Client: The target is a WbqC family protein from Bacteroidota: MEYNFLFQKKEITMKTIIHPTYFPNIEFFSNLLKSKNLIFEINDFYQKQTYRNRASIYGSNGKLKLIIPVSFSSSKKEKLKDIRICNNSNWQKNHLKSIQIAYRSSPYFEFFEDYFIEIFEEKEEFLIDITIKSIAIIFNIIEKDLKFKFTSDYQDNYNSDSDFRNLSIRNRRAKKNLIKPYSQVFETEHGFISNLSVIDLIFNEGLNSVNYFNKTNT

My starting nanobody, numbered sequentially along the chain, is: EVQLVESGGGLVQAGGSLRLSCAASGFTLSDYNNYWYRQAPGKEREWVAAIGSKGITAYADSVKGRFTISRDNSKNTVYLQMNSLKPEDTAVYYCNVSIRLNLFSNASYWGQGTQVTVSS

Predicted starting complex, target first:
């Protein structure tokens, strides 16, 4: 019989203000998928040691960080949109190799590997270009449309139902143990590791990962 | 001109089998991942099976062990062999290919769909 009228009305108008992040974690990505009006916050200041330039995957020795090297001085505040990638190192080859090694034995590796080879073929000048591409590739893999806008300026405050900018911060006081388990390549070695990059879910679950996110929409 | 044409749907009793076909023209199926989706009345379209360009197959949990996807490259045709059919398999079945245009977009091609009805 019925009865989610209030929930449905709320969905029609909700903005989602959120930083673009690198191969976002499962919690972060769940909020991207729920969004009806996605707005990437690119005018906030860059902060070191955040998901703005880093992702976590499941390597053979446990959690492995992929860190995009950026040209940033902590003595000067720069907006996220203005952060440049430091292409002096072979970071693209290193990240691709790390992903390949981590997921080569996963069930869906050969279905999706080419998406990841392609995203690292071209050098990018700005951090947000690679982080937004990393999000777009995931949406392409799961056959969902990514529609978004950018903030035009920085605003301190948004409605609390719209402000998701805290999701880029590591070690948040979120409900840490509520990411539902799924099979992972190295789980016999190191157990289940929660809230890794969504690419861990995709390589292990393929298109069944859409059902995973539908269950989190309660 | 890219076209996908499904055939082979019909009415079948529970426990029975059907074989769906999807003939492609205007491109080479084996260059891309090929998908089967289905949509029951009043429900969202759901993924059923995939065959990759290198021949690797994958299945939704609800159909594993019962359905088999295959491709005949000489006929540019992908198949879905559906065995041990259940009433909950009743749906319109769609063939799909996503051809990557760039990092931000795919060109997604769909057939017209073929109805599968499984009676109890």

Consultant: All structures and outcomes here come from computational prediction, and none from measurement.

Client: The binder's Thr57, in CDR2, grazes the target's Phe111. How would you classify threonine 57 to isoleucine for affinity: enhancing, neutral or detrimental?

Consultant: Neutral, by prediction. Ile57 makes no lasting contact, so its added hydrophobic surface probably goes unused. The starting design remains the incumbent, our best so far.

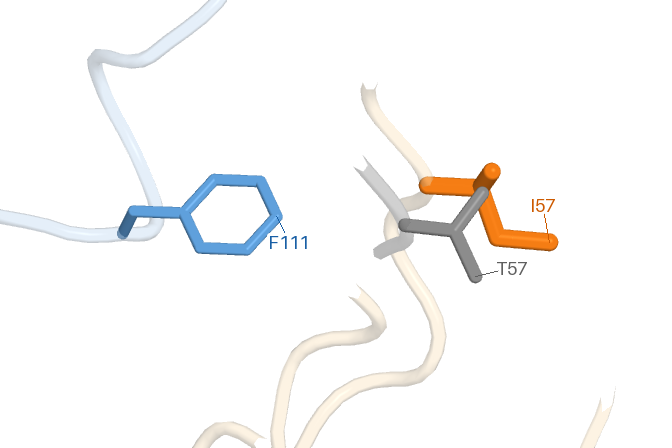
Threonine 57 to isoleucine near Phe111, with the old side chain gray, the new one orange and target residues blue. Dashes in these pictures mark polar contacts in a single prediction; the discussion ignores those that don't recur across predictions.

Client: Leu103, in CDR3, rests against the target's Lys133, and its backbone hydrogen-bonds to Asn140. I can only fund mutations that improve binding. Does leucine 103 to isoleucine qualify?

Consultant: It qualifies; predicted binding goes up. Ile103 keeps those contacts and also reaches the target's Glu118, Ile119 and Ile137. Branching nearer the backbone seems to fit this partly hydrophobic patch better. This candidate becomes the incumbent.

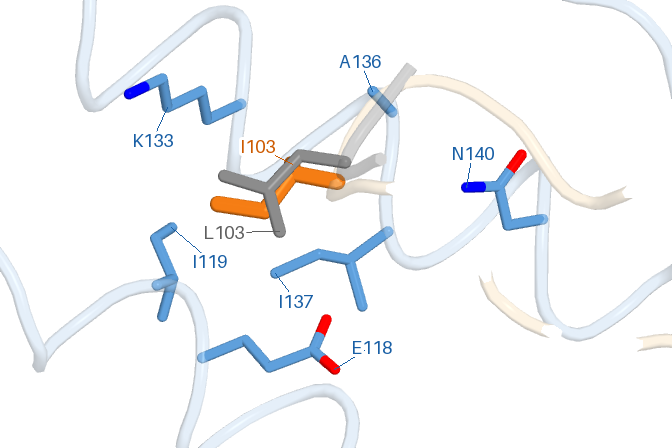
Leucine 103 to isoleucine among the target's Glu118, Ile119, Lys133, Ile137 and Asn140.

Client: Asn106, in CDR3, touches the target's Asn140 and hydrogen-bonds to its backbone. Does asparagine 106 to arginine tighten or loosen the modelled complex?

Consultant: Neither; it is about the same, so the incumbent stays. Arg106 hydrogen-bonds to Asn140 and the backbone of the target's Glu143, lying against the latter. These contacts may simply replace what asparagine offers.

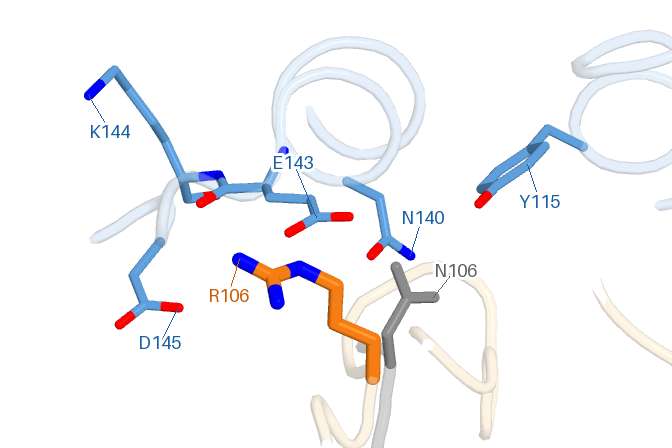
Asparagine 106 to arginine beside the target's Asn140 and Glu143.

Client: Ala50 sits against the target's Phe111, Gly52 brushes it, and Ser98 hydrogen-bonds to the target's Glu143. Say we combine alanine 50 to phenylalanine, glycine 52 to valine and serine 98 to tyrosine. Gain, loss or no real change?

Consultant: A large predicted loss, and we keep the incumbent. No reliable binding arrangement emerges, leaving no contacts to interpret. Each side chain grows, so crowding is plausible, but I cannot blame any one mutation.

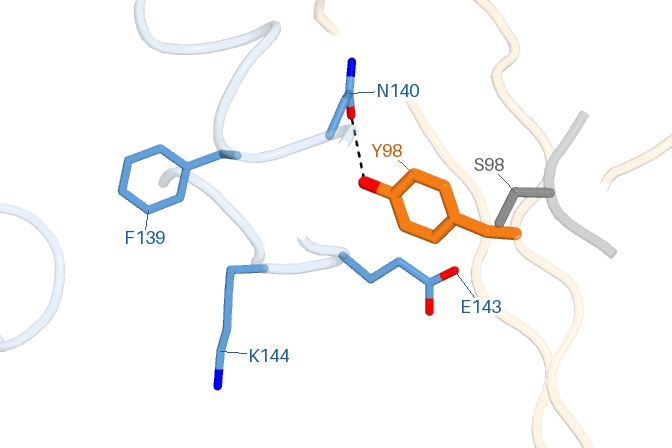
Serine 98 to tyrosine near the target's Phe139, Asn140, Glu143 and Lys144.

Client: Ile56, in CDR2, lies against the target's Glu110 and Phe111. Tell me what isoleucine 56 to lysine does to affinity.

Consultant: It raises predicted affinity, giving a new incumbent. Lys56 keeps both contacts, touches the target's Pro107 and hydrogen-bonds to that residue's backbone. Its hydrocarbon stem can pack much as isoleucine does, while its positive tip probably suits the acidic surroundings.

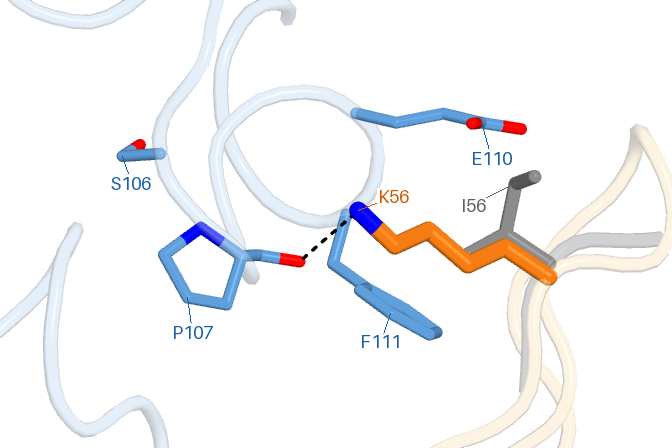
Isoleucine 56 to lysine beside the target's Pro107, Glu110 and Phe111.

Client: Phe104, in CDR3, nestles against the target's Ile132, Lys133 and Ala136. Predict the consequence of phenylalanine 104 to tyrosine for target engagement.

Consultant: Probably no change in engagement. Tyr104 keeps Lys133 and Ala136 but loses Ile132. The ring seems to do the work, with no evident benefit from the hydroxyl, and we retain phenylalanine.

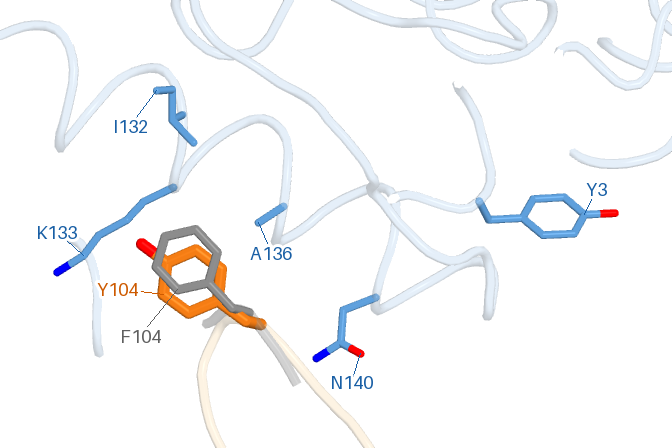
Phenylalanine 104 to tyrosine near the target's Ile132, Lys133 and Ala136.

Client: Gly55 has no stable contact, while Thr57 and Ser108 only skim the target's Phe111 and Glu143, respectively. Are glycine 55 to asparagine, threonine 57 to isoleucine and serine 108 to threonine together enhancing, neutral or detrimental?

Consultant: Detrimental, in the prediction, so the incumbent stands. Ile57 still skims Phe111, and Asn55 and Thr108 engage nothing steadily. Elsewhere, the binder's Tyr37 gains a hydrogen bond to Glu143, and Ile103 swaps the target's Glu118 for Ile137. These contacts do not explain the drop. Replacing glycine might strain the loop, but that mutation is not isolated.

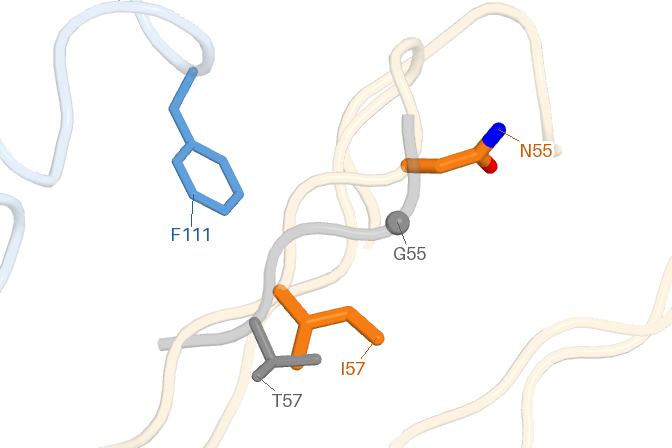
Threonine 57 to isoleucine and glycine 55 to asparagine near the target's Phe111.

Client: Back to Ala50, against the target's Phe111. Does alanine 50 to aspartate earn a place in my budget?

Consultant: It doesn't; predicted binding falls sharply, and the candidate finds no dependable placement on the target. Burying a carboxylate against an aromatic ring is probably costly. Ala50 stays.

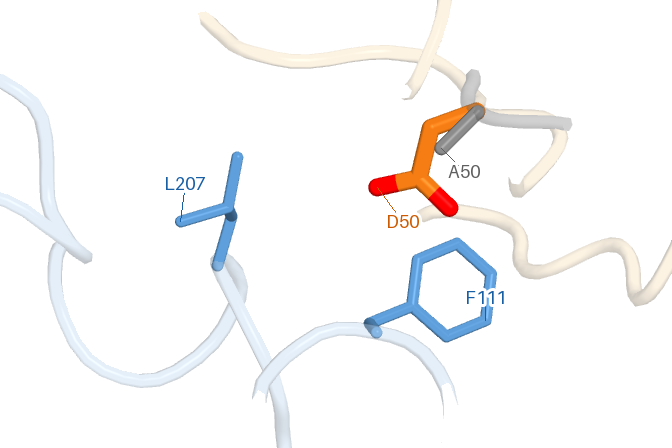
Alanine 50 to aspartate near the target's Phe111 and Leu207.

Client: Arg100 touches the target's Tyr115, forms a salt bridge with Glu118 and hydrogen-bonds to the Asp114 backbone. Asn106 still meets Asn140, and Ser108 grazes Glu143. Do arginine 100 to lysine, asparagine 106 to arginine and serine 108 to threonine tighten or loosen the complex?

Consultant: They tighten the modelled complex, and all three enter the incumbent. Lys100 keeps Tyr115 and Glu118 but loses Asp114, while Thr108 makes no regular contact. Arg106 hydrogen-bonds to the target's Asn140 and the backbones of Glu143 and Lys144, and forms a salt bridge with Asp145. The binder's Trp47 also gains contact with the target's Tyr108. Arginine's network looks useful, but that mutation alone was neutral earlier, so the credit belongs to the combination.

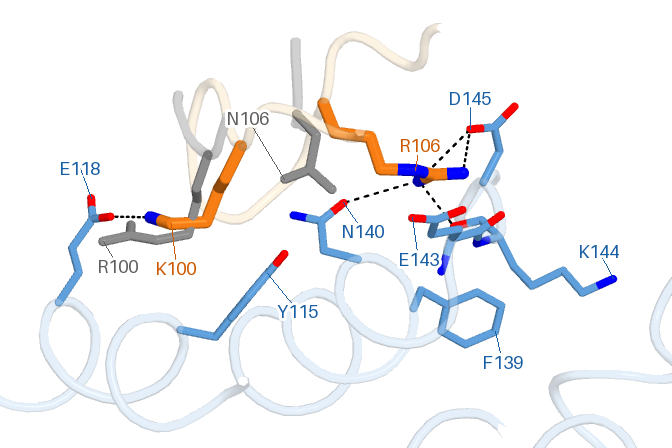
Asparagine 106 to arginine and arginine 100 to lysine, with the target's Tyr115, Glu118, Asn140, Glu143 and Asp145.

Client: Ser98, in CDR3, hydrogen-bonds to the target's Glu143. Suppose we engineer in serine 98 to valine. Gain, loss or no real change?

Consultant: A predicted gain, which we carry forward. Val98 gives up the hydrogen bond and presses against Glu143 instead, while Arg106 settles against the target's Asn140. A compact nonpolar group may fill this space better than a hydroxyl does.

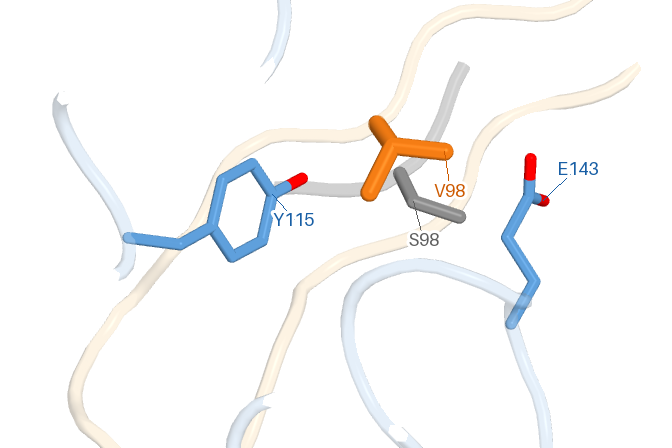
Serine 98 to valine near the target's Tyr115 and Glu143.

Client: Arg106 now spans the target's Asn140, Glu143, Lys144 and Asp145. What does arginine 106 to serine do to affinity?

Consultant: It lowers predicted affinity, so arginine stays. Ser106 only just reaches Asn140, and the hydrogen bonds and salt bridge disappear. In this incumbent, arginine's length and charge appear to matter.

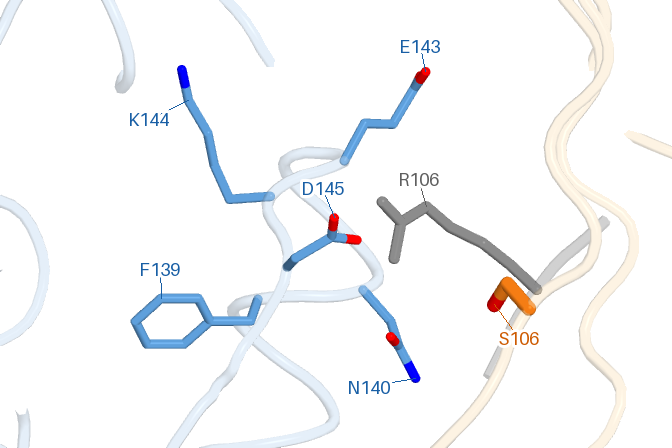
Arginine 106 to serine beside the target's Asn140, Glu143, Lys144 and Asp145.

Client: Ile103 currently contacts the target's Glu118, Ile119 and Lys133, with its backbone bonded to Asn140. What do you predict for engagement after isoleucine 103 to valine?

Consultant: Probably much the same engagement, leaving the incumbent in place. Val103 loses Ile119 but keeps the rest. Valine shares isoleucine's branching, which may matter more here than the extra carbon.

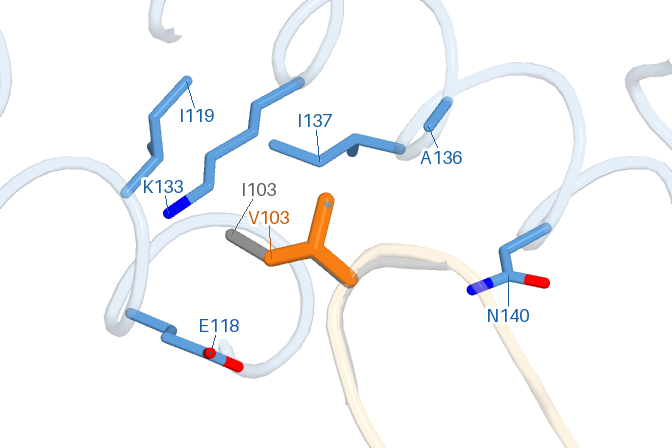
Isoleucine 103 to valine among the target's Glu118, Ile119, Lys133 and Asn140.

Client: Asn96, at the base of CDR3, scarcely reaches the target's Glu143. Classify asparagine 96 to lysine: enhancing, neutral or detrimental?

Consultant: Enhancing, by prediction, and it joins the incumbent. Lys96 forms a salt bridge with Glu143, while the binder's Lys54 gains one with the target's Glu113. Tyr37 and Val98 lose their hold on Glu143, and Lys56 loses its hydrogen bond to Pro107. The charge pairing apparently outweighs those losses.

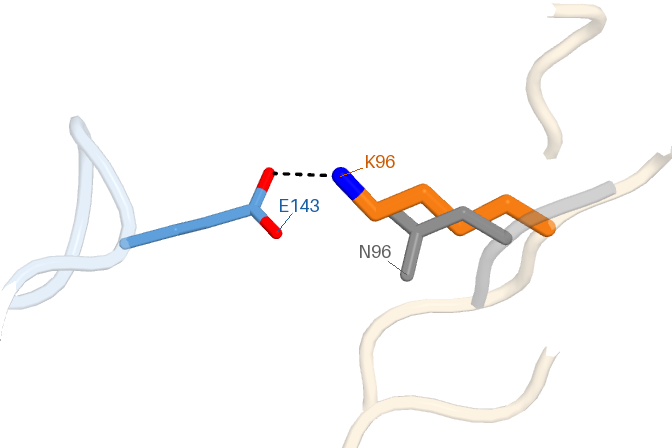
Asparagine 96 to lysine beside the target's Glu143.

Client: Lys54 pairs with the target's Glu113, Val98 brushes Tyr115 and Glu143, and Ile103 meets Glu118, Lys133 and Asn140. On a budget for improvements only, do lysine 54 to asparagine, valine 98 to glycine and isoleucine 103 to leucine qualify together?

Consultant: They don't; predicted binding drops steeply, and none is kept. Asn54 loses the salt bridge, Gly98 has no steady partner, and Leu103 leaves Lys133 while reaching Tyr115, Ile119 and Ile137. The binder's Asn33 also loses its hydrogen bond to the Phe111 backbone, and its Asp61 nears the target's like-charged Glu205. Each mutation undoes something potentially useful, but I cannot apportion the loss.

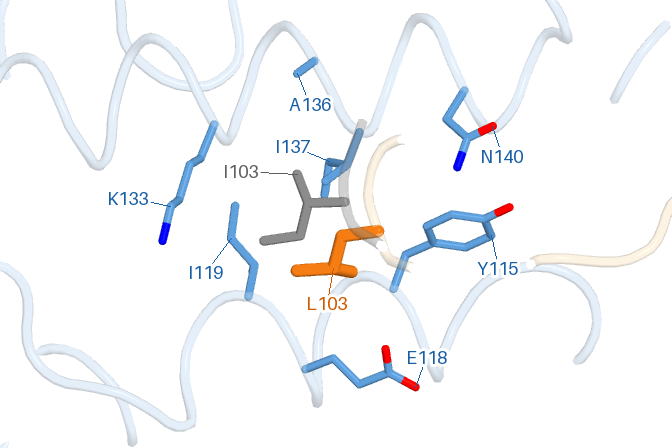
Isoleucine 103 to leucine among the target's Tyr115, Glu118, Ile119, Lys133 and Ile137.

Client: Gly52, in CDR2, makes only glancing contact with the target's Phe111. In the model, does glycine 52 to tryptophan tighten or loosen the complex?

Consultant: It loosens the modelled complex considerably, so glycine stays. Trp52 lies against the target's Glu110 and Phe111, and Lys56 gains a salt bridge with Glu110, but Lys54 loses Glu113. The contacts alone hardly explain so large a drop; the bulky ring may distort CDR2.

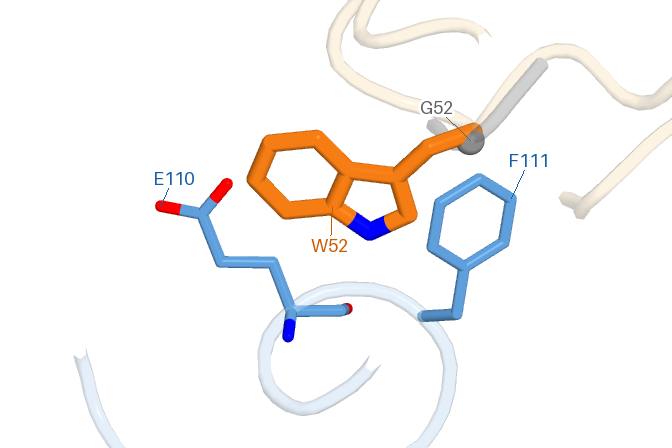
Glycine 52 to tryptophan beside the target's Glu110 and Phe111.

Client: Ile103 still meets the target's Glu118, Lys133 and Asn140. Say we introduce isoleucine 103 to histidine. Gain, loss or no real change?

Consultant: A large predicted loss, leaving the incumbent unchanged. The binder shifts, and His103 instead touches the target's Glu121 and Glu122, hydrogen-bonding to the former. Despite new polar contacts elsewhere, Lys54, Lys56 and Lys100 lose the target's Glu113, Glu110 and Tyr115, respectively. A polar ring probably fits poorly where branched aliphatic side chains sit comfortably.

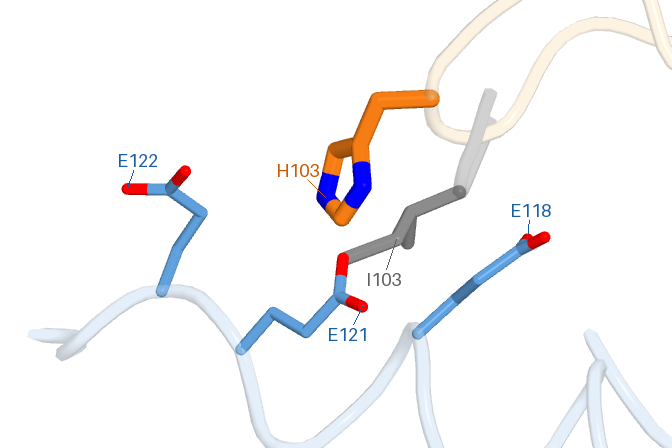
Isoleucine 103 to histidine, with the old binder overlaid on the new pose, near the target's Glu118, Glu121 and Glu122.

Client: The backbone of Asn102, in CDR3, hydrogen-bonds to the target's Asn140. Tell me what asparagine 102 to proline does to affinity.

Consultant: It lowers predicted affinity greatly, so we keep asparagine. Pro102 has no lasting contact, and the binder shifts, with the same losses at Lys54, Lys56 and Lys100. Proline lacks an amide hydrogen and restricts the backbone, either of which could disrupt the loop's grip on Asn140.

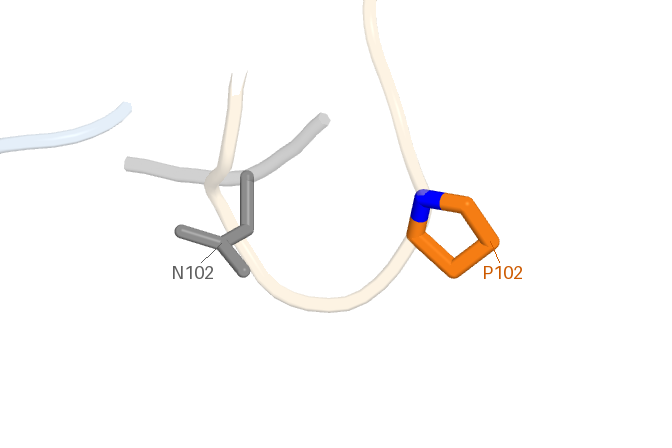
Asparagine 102 to proline, with the old binder overlaid on the new pose and no target residue close enough to draw.

Client: Lys56 lies along the target's Pro107, Glu110 and Phe111. Predict the consequence of lysine 56 to aspartate for engagement.

Consultant: Probably weaker engagement, so lysine stays. Asp56 still touches Glu110 and Phe111, but loses Pro107 and brings a negative charge close to Glu110. Repulsion would fit the order at this position: lysine, then isoleucine, with aspartate also trailing lysine.

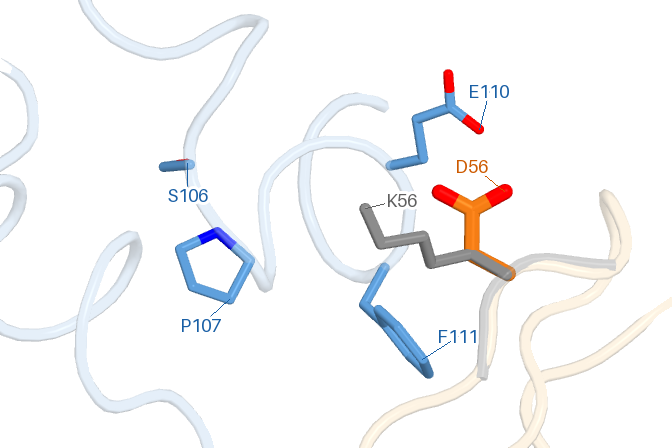
Lysine 56 to aspartate beside the target's Pro107, Glu110 and Phe111.

Client: Which design comes out best overall?

Consultant: The incumbent, carrying Lys56, Lys96, Val98, Lys100, Ile103, Arg106 and Thr108. It is predicted to bind far better than the starting nanobody, with a confidently modelled interface. Its sequence is: EVQLVESGGGLVQAGGSLRLSCAASGFTLSDYNNYWYRQAPGKEREWVAAIGSKGKTAYADSVKGRFTISRDNSKNTVYLQMNSLKPEDTAVYYCKVVIKLNIFSRATYWGQGTQVTVSS

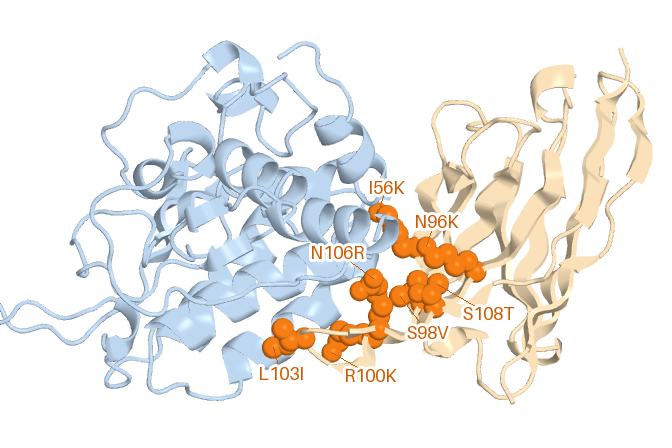
The whole final complex, with the target pale blue, the binder pale orange and side chains that differ from the start as orange spheres.

Client: What does this target want from a binder?

Consultant: The predictions favor close packing around the target's Phe111, provided by the binder's Asn33, Ala50, Lys56 and Ala58, with Tyr35 and Trp47 covering the target's Leu207 and Tyr108 nearby. They favor long, positive side chains facing acidic residues: Lys54 at Glu113, Lys56 near Glu110, Lys96 at Glu143 and Arg106 at Asp145.

In CDR3, they favor compact valine at 98, isoleucine or valine at 103, and an aromatic ring at 104 against the target's Lys133 and Ala136. Lys100 rests on the target's Tyr115, and the backbone at 102, 103 and 105 should stay free to hydrogen-bond with the target's Asn140.

They disfavor aspartate at 50 or 56, a bulky residue at 52, proline at 102, histidine at 103 and shortening 106 to serine.